Mutating a nanobody against an ErfK/YbiS/YcfS/YnhG family protein

The site on this target, an ErfK/YbiS/YcfS/YnhG family protein from Actinomycetes, posed a mixed chemical problem. A binder had to cover a tryptophan, accommodate positively charged lysine and arginine side chains, and lie against glycines that offered little except backbone. Every structure and effect described here was computed, and none was confirmed by experiment.

The target sequence was: MQARLKQIGWFSGEVTSFYGTRTTTAISGFQRKRGFPVTGVADQRTYDRLLSMTRPPTQDELNNVTPQPPATSPGTAKWDADPRCLTGRVICISKTTRSLTWVIDGTAQYSMDVRFGSEAEPTREGVFSITWKKVDVISNLYGSAMPYSMFFSGGQAIHYSADFAANGYNGSSHGCVNVRNMTLLKQLYNTAPVGTKVVVHW

The starting binder, a nanobody of 117 residues, was: EVQLVESGGGLVQPGRSLTLSCAASGFTVENVLMGWYRQAPGKQRELVAAIIDDEPQYADSVKGRFTISRDNAKNSIYLQMNSLRPEDTALYYCAAALELWNGDWYWGQGTQVTVSS

This is the structural model for those sequences.
């Protein structure tokens, strides 16, 4: 239970056999997000939903061992079309392919790998616009560098992540769209003005 | 309770000027990402301008005509709109993102701007 809740960001701390306040708090948050009765108790519907959203824990996760380096290499992102991406200049972000594609009038220009927020701190989906851009932003909540930030949904931004470059998909953001290809991100940053349409979809 | 209240909309002739105000309550506007959006009938809501830390940025369609500003003493932001055009006709919304990392937008109710002869 705890290890699966940790996979999706509802639980923090060491995985134990102890069902305590941290576990109850994590279950309550997960239930609230699902619209379930918020009991803090892992009933069957809560458990089944958690299983459907997670993988079986590794031995390392069960024993609180630091995860191995990611098995995936930086790779070529793949474009998948969404109807909202077919007109105009659009930054199209697919949660399904985990890609960001620069699209002009329905024609893909280039794509890059992206990583998203966890289920507990998800990247918002929908149609947005770039609101504000800066090369050198530091997160006021976490103190983390956010190079080449392009904000699109309140405080969520597209930005370079050294953690994503190092760890790949063996991790998540806190809701931002992490990019690991600095060269393509700089090209996008210099091309996409404030007001550019951003679509985040499955 | 976080609230954003827009004012200053109205009917104006093309080429004229108008100033929108957004009074914030429930938070201090200093160091908060704030902005103006607009929505014309039948169109998607679109960004007009945004500001944080005295660093304003603008959509291309309004650059050189519109100016966003912040007054910390009045806990407000403003949009000075010069050289208004009929295509600037829209419902104008104030927005604030209280947490830069993962906060969502808080929205006002909007103020109508109509540019017509």
């Amino acid at each position: 239970m705890q290890a699966r809740l940790k996979q999706i960001g509802w639980f923090s701390g060491e995985v134990t056999s102890f069902y305590g306040t941290r576990t109850t708090t994590a279950i309550s948050g997960f239930q609230r997000k699902r619209g379930f009765p918020v009991t803090g108790v892992a009933d069957q519907r809560t458990y089944d939903r958690l299983l459907s959203m997670t993988r079986p824990p590794t031995q390392d996760e069960l024993n609180n061992v630091t995860p191995q380096p990611p098995a995936t290499s930086p790779g070529t992102a793949k474009w998948d079309a969404d109807p909202r991406c077919l007109t105009g200049r659009v930054i199209c972000i697919s949660k399904t392919t985990r890609s960001l594609t620069w699209v002009i009038d329905g024609t893909a220009q280039y794509s890059m790998d992206v990583r998203f927020g966890s289920e507990a701190e998800p990247t918002r989906e929908g149609v947005f616009s770039i609101t504000w851009k800066k090369v050198d932003v530091i997160s006021n909540l976490y103190g983390s560098a956010m190079p080449y930030s392009m904000f699109f949904s309140g405080g969520q931004a597209i930005h370079y992540s050294a953690d994503f470059a190092a760890n790949g998909y063996n991790g998540s953001s806190h809701g931002c769209v992490n990019v690991r290809n600095m060269t393509l991100l700089k090209q996008l940053y210099n091309t996409a003005p404030v007001g550019t349409k951003v679509v985040v979809h499955w | 309770e976080v609230q954003l209240v827009e004012s200053g909309g109205g009917l104006v002739q093309p080429g004229r000027s108008l100033t929108l105000s957004c009074a914030a309550s429930g938070f201090t506007v200093e160091n908060v990402l704030m902005g103006w959006y607009r929505q014309a009938p039948g169109k998607q809501r679109e960004l007009v301008a945004a500001i944080i830390d005295d660093e304003p940025q603008y959509a291309d369609s309004v650059k050189g005509r519109f100016t966003i500003s912040r007054d910390n003493a009045k806990n407000s932001i403003y949009l000075q709109m010069n050289s208004l055009r009929p295509e600037d006709t829209a419902l104008y919304y104030c927005a604030a993102a209280l947490e830069l990392w993962n906060g969502d937008w808080y929205w006002g109710q909007g103020t109508q701007v109509t540019v017509s002869s």

Numbering runs sequentially along each chain and follows no antibody convention. In the starting model, the binder's Leu33 in CDR1 and Ala50, Ile52, Glu55 and Gln57 in CDR2 gathered around target Trp132, while framework residues Tyr37 and Leu47 rested on target Thr131. CDR3 ran across the target's Gly154 and Gly155 and reached the loops bearing Arg124 and Tyr142. Each mutant was made from the working design, meaning the best binder up to that point.

Phenylalanine in place of Asp104, applied to the starting binder, yielded a looser predicted binder of the target. This CDR3 aspartate had lain against target Arg124 and formed a salt bridge with it. The mutant could not be placed reliably, but a neutral ring cannot supply that charge pairing, which was the likely cost. Asp104 stayed.

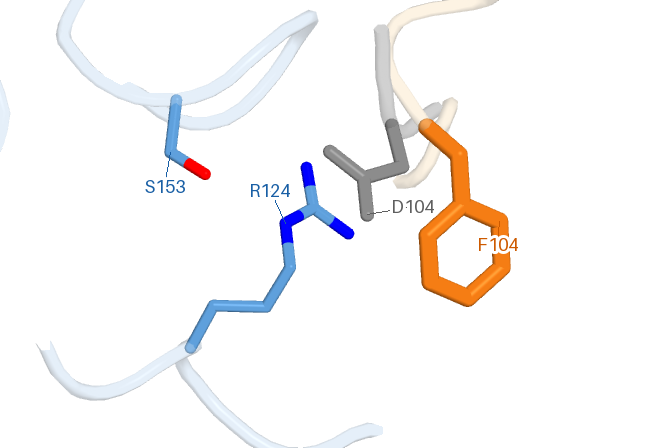
Phenylalanine in place of Asp104 near target Arg124 and Ser153, with the old side chain gray, the new one orange and target residues blue. These views use one predicted model apiece and draw its polar contacts as dashes; only those that persist from model to model count as bonds in the text.

Put simply, serine in place of Leu100 made the binder stick about as before in the prediction. The CDR3 leucine had leaned on target Phe151, whereas serine found no lasting partner. Binder Trp101 also lost touch with target Ser144, and binder Asn102 lost its hydrogen bond to target Gln156. These contacts apparently mattered little here, and the working design was unchanged.

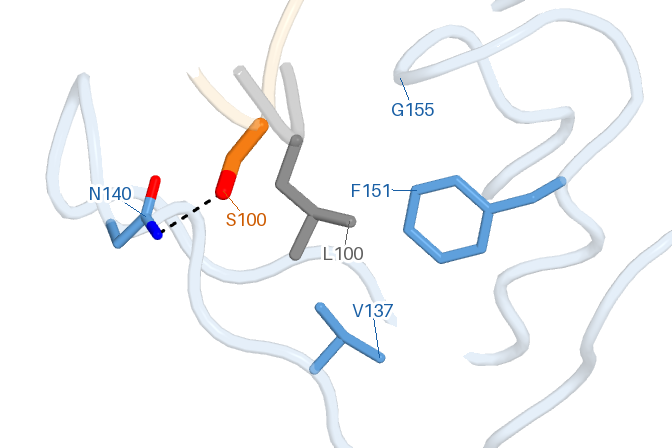
Serine in place of Leu100, with target Val137, Asn140, Phe151 and Gly155.

Computationally, the binder carrying methionine in place of Ile52, tryptophan in place of Gln57 and threonine in place of Asn102 bound very unfavorably compared with the working design. Both CDR2 residues had touched target Trp132, with Gln57 also hydrogen bonding to the backbone of target Lys133, while Asn102 had bonded to target Gln156 and His174. No trustworthy complex emerged, and the loss could not be assigned to any one mutation.

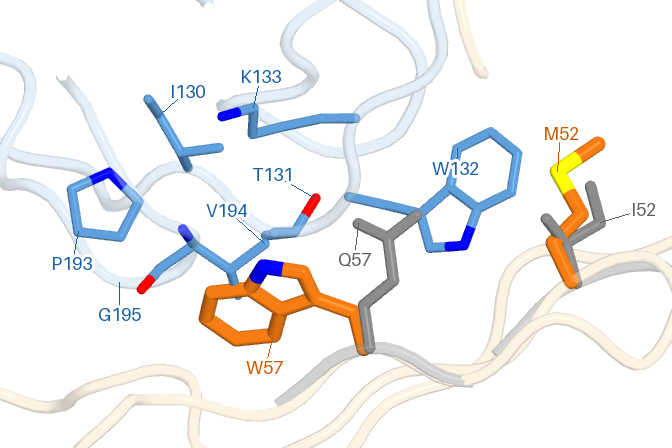
Tryptophan in place of Gln57 and methionine in place of Ile52, laid onto the earlier design's pose near target Trp132, Lys133 and Val194.

Arginine in place of Tyr58 yielded a binder predicted to be about equivalent to the working design. Either side chain at this CDR2 position only grazed target Val194, so the new charge probably had little to act on. Binder Trp101 lost its contact with target Ser144 at no evident cost. Tyrosine was retained.

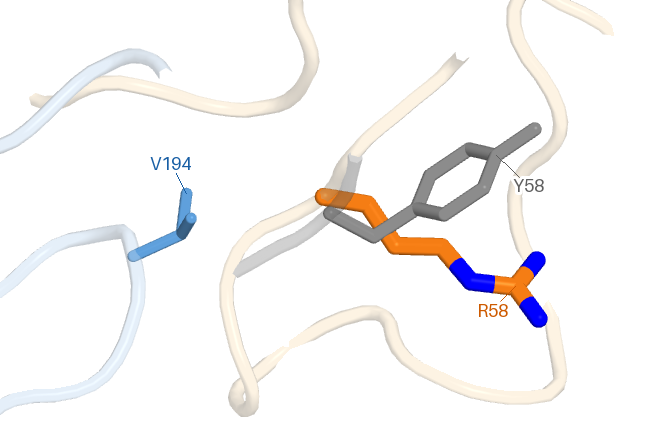
Arginine in place of Tyr58, beside target Val194.

Glycine in place of Ala97 made the modelled binder stick far less tightly. The alanine, at the start of CDR3, had sat against target Gly154, and without it the binder's position became uncertain. Removing the methyl group may have left a gap, loosened the base of the loop, or both.

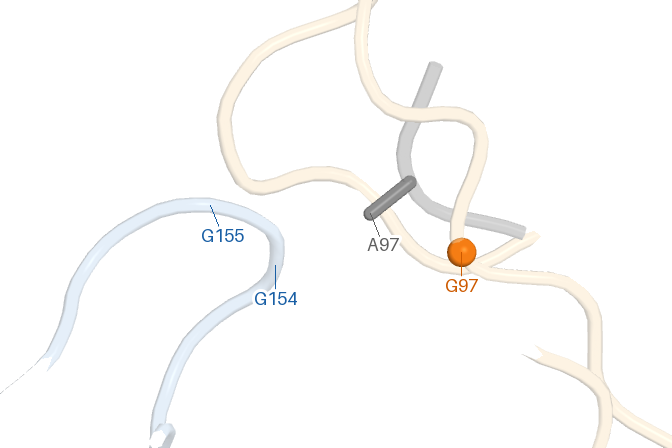
Glycine in place of Ala97, with target Gly154 and Gly155.

In the calculation, the binder carrying phenylalanine in place of Leu33 bound much less favorably than the working design. Leucine had supplied CDR1's contact with target Trp132, and the mutant settled into no convincing arrangement. An aromatic ring can pair well with tryptophan, but this one was perhaps too large and rigid for the space.

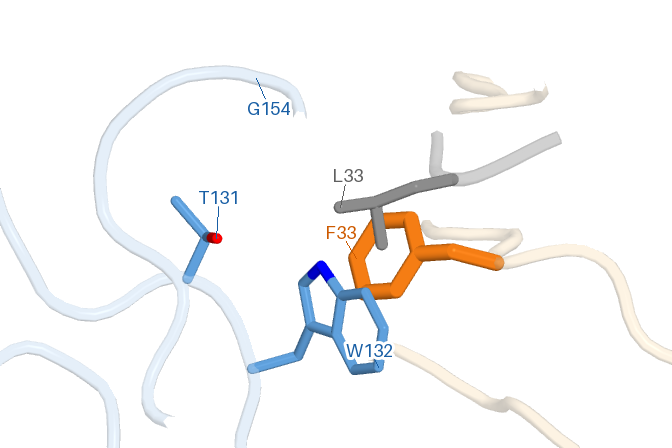
Phenylalanine in place of Leu33, with target Thr131, Trp132 and Gly154.

Phenylalanine in place of Leu100, glutamate in place of Asn102 and leucine in place of Gly103, applied together, yielded a far looser predicted binder. This stretch of CDR3 had touched target Phe151 and hydrogen bonded to target Gln156, His174, Arg124 and Gly155. The mutant's contacts could not be read with confidence. Glycine permits backbone shapes that leucine resists, which offered one explanation, though any of the mutations could have contributed.

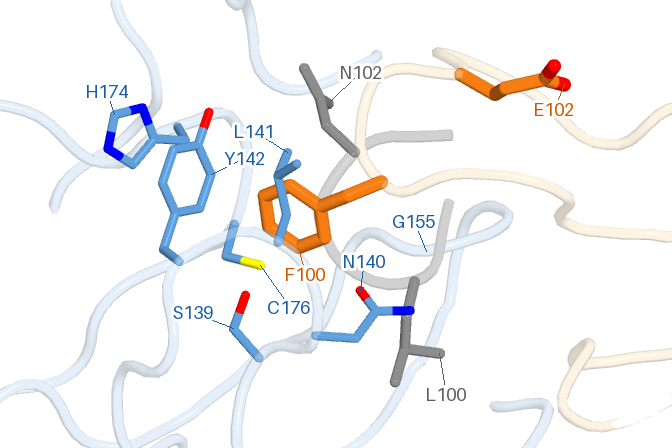
Phenylalanine in place of Leu100 and glutamate in place of Asn102, laid onto the earlier design's pose near target Asn140, Tyr142, Gly155 and His174.

Simply put, leucine in place of Ala50 was predicted to make the binder stick much less tightly. The small CDR2 alanine had fitted against target Trp132, and the leucine mutant gave no dependable model of the complex. The extra bulk plausibly held the neighboring binder residues away from the tryptophan. The starting sequence remained the working design.

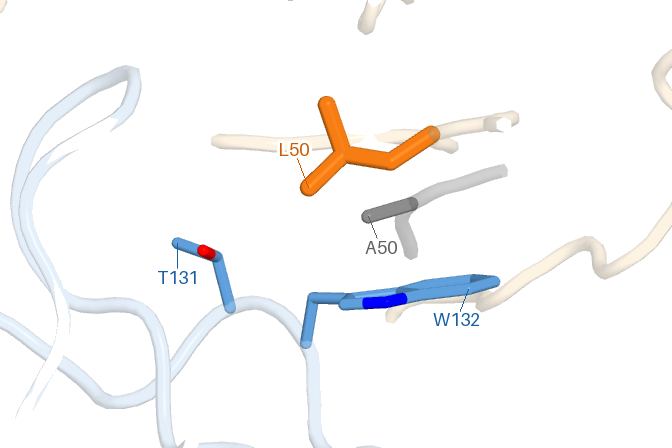
Leucine in place of Ala50, with target Thr131 and Trp132.

Computationally, the binder carrying tyrosine in place of Ile52 bound favorably compared with the working design. Both side chains lay against target Trp132, but the flat tyrosine ring may have matched the indole better. Elsewhere, binder Trp101 gained a backbone hydrogen bond with target Gly155, and binder Gln57 stopped pressing on target Lys133, so the benefit need not have been entirely local. Tyr52 was carried forward.

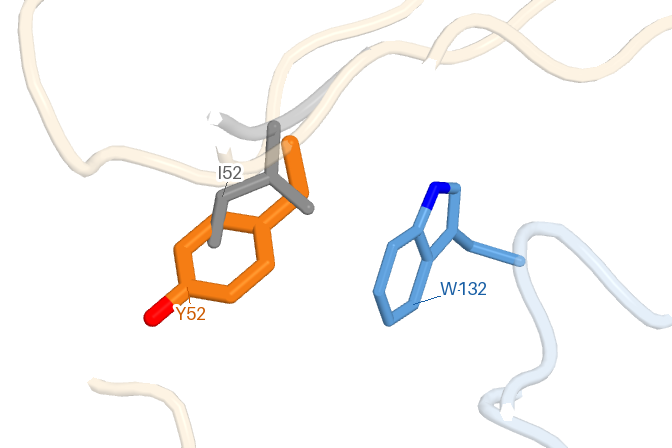
Tyrosine in place of Ile52, beside target Trp132.

Threonine in place of Gln57, serine in place of Ala97 and asparagine in place of Trp105 yielded a binder expected to be far looser than the new working design. Gln57 had reached target Trp132, Lys133 and Val194, Ala97 had met target Gly154, and Trp105 in CDR3 had covered target Thr131 and Gly154. The mutant had no well-defined position on the target. Packing may have suffered in several places, but the individual effects were not separable.

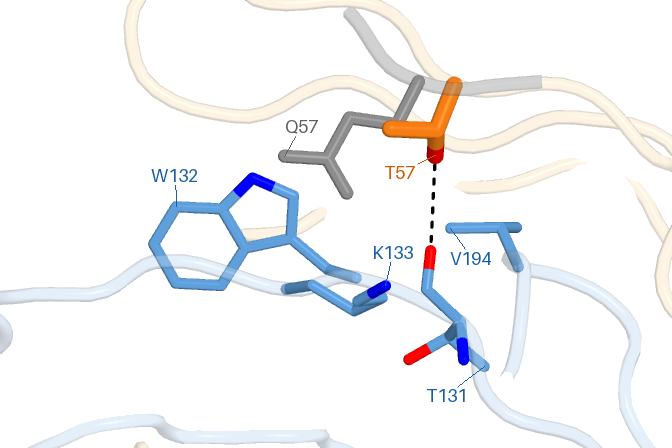
Threonine in place of Gln57, with target Thr131, Trp132, Lys133 and Val194.

Put simply, glycine in place of Trp101 made the modelled binder stick far more tightly. The CDR3 tryptophan had looked well engaged, hydrogen bonding to target Ser139 and touching target Tyr142, Met146 and Cys176. Glycine kept only the backbone hydrogen bond with target Gly155. However, binder Asn102 now met target Tyr142, and target Lys134 gained a salt bridge from binder Asp53 and packing from binder Glu55. Removing the large ring may have let the whole nanobody seat better, a reminder that a side chain rich in contacts can still be a burden. Gly101 joined the working design.

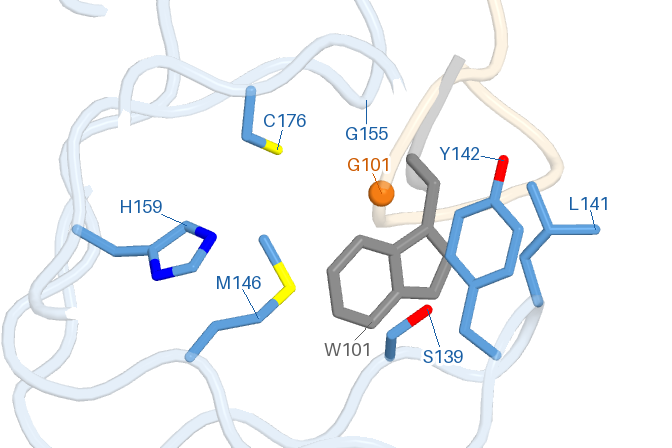
Glycine in place of Trp101, with target Ser139, Tyr142, Met146, Gly155 and Cys176.

By computation, the binder carrying methionine in place of Ala59, histidine in place of Glu99 and serine in place of Asn102 bound more favorably than the working design. In CDR2, alanine had scarcely reached target Val194, whereas the longer methionine lay across target Val194 and Gly195. In CDR3, histidine kept glutamate's contact with target Leu141. Serine stayed against target Tyr142 and exchanged asparagine's hydrogen bonds to target Gln156 and His174 for a backbone bond with target Gly155. Binder Asn31 also gained a backbone hydrogen bond to target Asn140. No single mutation could be credited, and all three were carried forward.

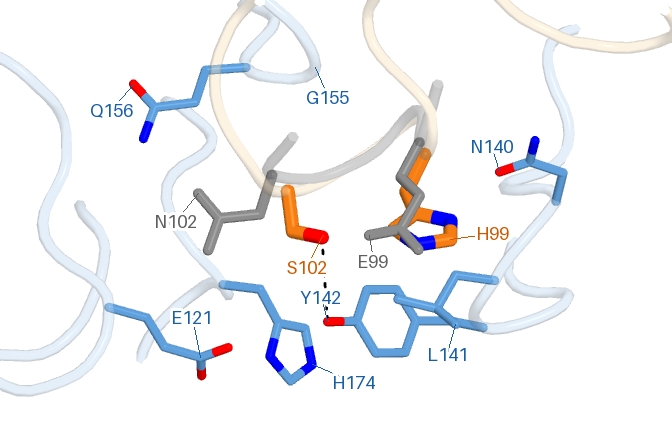
Serine in place of Asn102 and histidine in place of Glu99, with target Leu141, Tyr142, Gly155, Gln156 and His174.

Valine in place of Leu100, applied to this design, yielded a looser binder in the prediction. Valine preserved leucine's backbone hydrogen bonds to target Ser139 and Asn140 and its contact with target Phe151, and added packing against target Asn140 and Met146. Binder Glu55 shifted its packing from target Lys134 to Trp132. These contacts did not explain the loss, and leucine stayed.

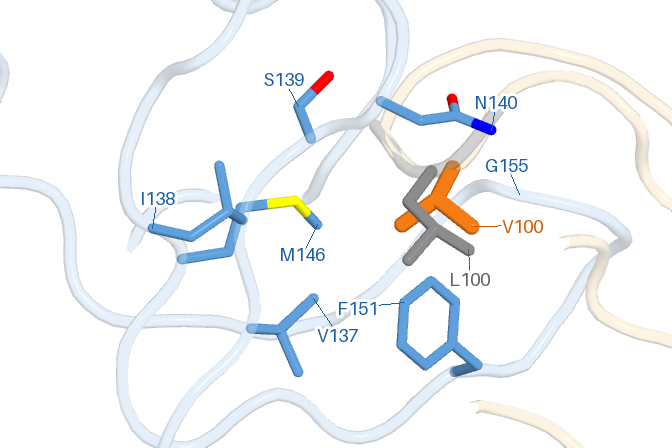
Valine in place of Leu100, with target Ser139, Asn140, Met146 and Phe151.

Glutamate in place of Asp104 was predicted to make the binder stick less tightly. The charge was conserved, yet the salt bridge to target Arg124 disappeared, and glutamate merely brushed that arginine and target Gly154. Binder Ser102 also came away from target Tyr142. Taken with the phenylalanine mutant, this suggested that the position needed both a negative charge and aspartate's shorter reach.

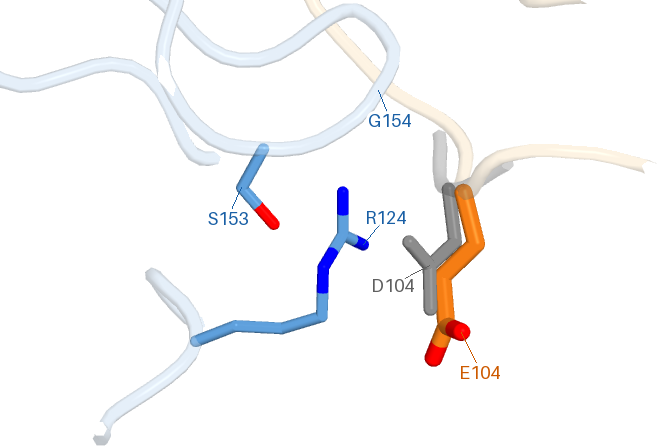
Glutamate in place of Asp104, with target Arg124, Ser153 and Gly154.

Computationally, the binder carrying histidine in place of Ala97 bound far less favorably than the working design. Histidine still touched target Gly154, and binder Glu55 and Trp105 picked up contacts with target Trp132 and Ser153, respectively. But binder Gly103 lost its backbone hydrogen bond with target Gly155, while binder Ser102 and Met59 parted from target Tyr142 and Val194. The ring probably wedged CDR3 out of position. Since glycine had also fared badly, alanine seemed to match the available room.

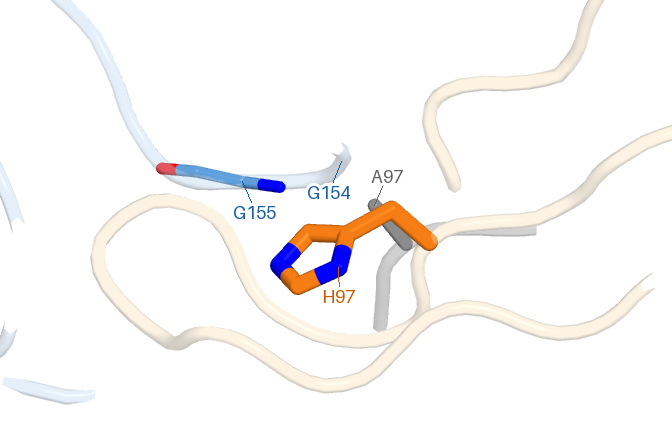
Histidine in place of Ala97, with target Gly154 and Gly155.

Glutamine in place of Ala50 yielded a much looser predicted binder. Where alanine had nestled against target Trp132, glutamine only skimmed that residue and target Thr131. Binder Glu55 lost its backbone hydrogen bond to target Trp132 and its packing on target Lys134, and binder Leu33 left target Phe151. New contacts from binder Leu100 to target Trp132, and from binder Trp105 to target Arg124 and Ser153, did not compensate. Polar glutamine and nonpolar leucine had now failed alike, pointing to size as the problem.

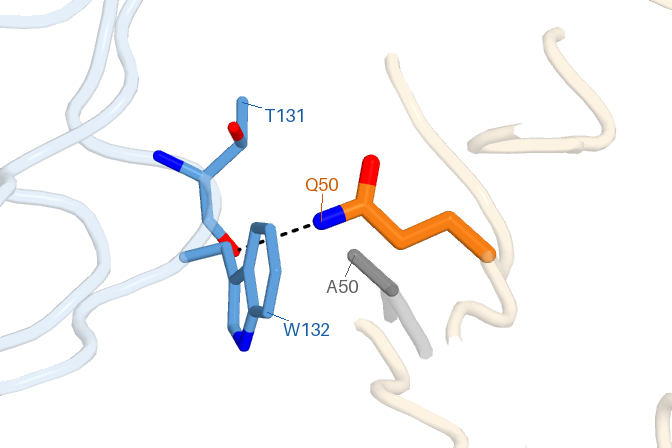
Glutamine in place of Ala50, with target Thr131 and Trp132.

In simple terms, phenylalanine in place of Tyr58 left the modelled binder sticking much as before. With or without its hydroxyl, the ring made only glancing contact with target Val194. As with arginine, the result fitted a position at the margin of the interface, and the mutation was not adopted.

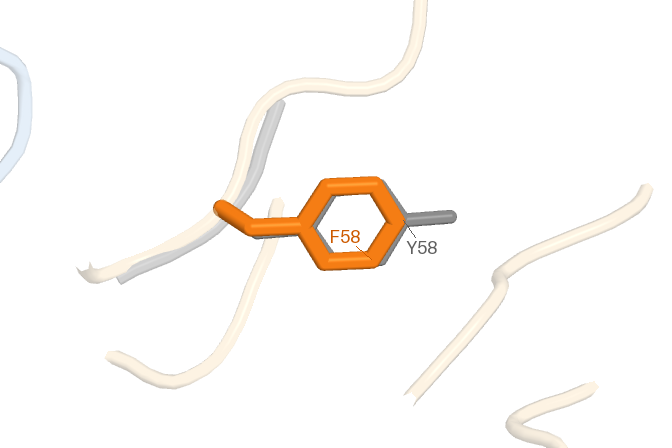
Phenylalanine in place of Tyr58, with no target residue close enough to be drawn.

In the calculation, the binder carrying arginine in place of Leu33, methionine in place of Tyr52 and tryptophan in place of Asp104 bound very unfavorably compared with the working design. Leu33 had touched target Trp132 and Phe151, Tyr52 had lain on that same tryptophan, and Asp104 had paired with target Arg124. No reliable binding geometry was found. A charge among aromatic rings, a lost tyrosine ring and a missing salt bridge were all plausible causes, but this mutant could not distinguish them.

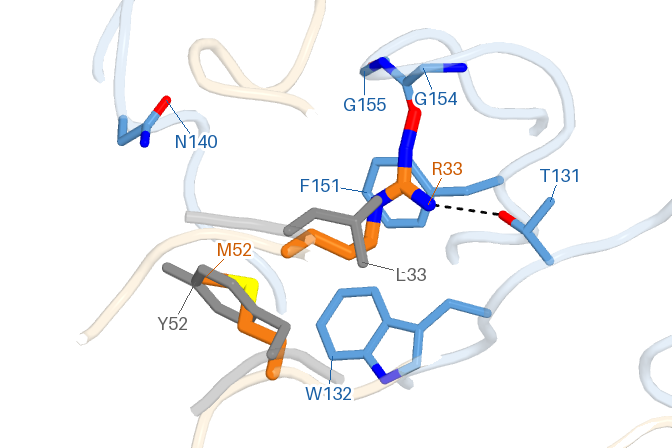
Arginine in place of Leu33 and methionine in place of Tyr52, with target Thr131, Trp132, Phe151 and Gly154.

The best design overall carried Tyr52, Met59, His99, Gly101 and Ser102. It was predicted to bind far better than the starting nanobody, and its interface was modelled with confidence.

Its sequence was: EVQLVESGGGLVQPGRSLTLSCAASGFTVENVLMGWYRQAPGKQRELVAAIYDDEPQYMDSVKGRFTISRDNAKNSIYLQMNSLRPEDTALYYCAAALHLGSGDWYWGQGTQVTVSS

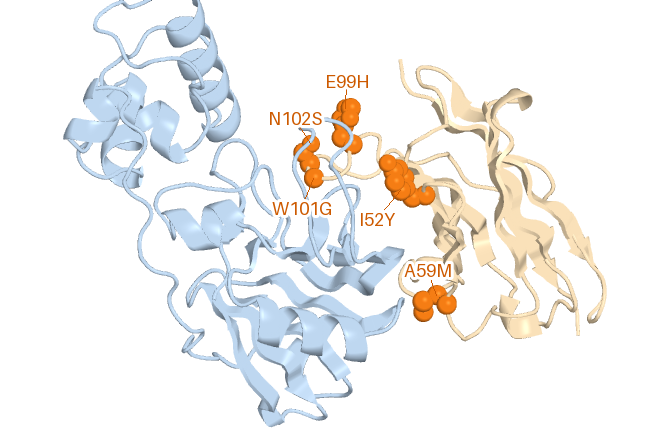
The whole final complex, with the target pale blue, the binder pale orange and the side chains that differ from the start as orange spheres.

Taken together, the predictions favored a binder that surrounded target Trp132 with closely fitted side chains: leucine at 33, a small alanine at 50 and an aromatic tyrosine at 52, with Gln57 alongside. They favored acidic partners for the target's positive charges, with binder Asp53 and Glu55 facing target Lys134 and, most clearly, a short aspartate at 104 facing target Arg124. Along the target's Gly154 and Gly155, they favored a close-lying CDR3, with Ala97 and Trp105 providing packing and Gly101, Ser102 and Gly103 bonding through their backbones. The binder's Met59, His99 and Ser102 were supported only as a set. Position 58 tolerated both replacements tried, while position 100 tolerated serine in the starting design but disfavored valine in a later one. The choices to avoid, on these predictions, were added bulk at 50, anything smaller or much larger than alanine at 97, phenylalanine at 33, tryptophan at 101, and removing or lengthening the acid at 104.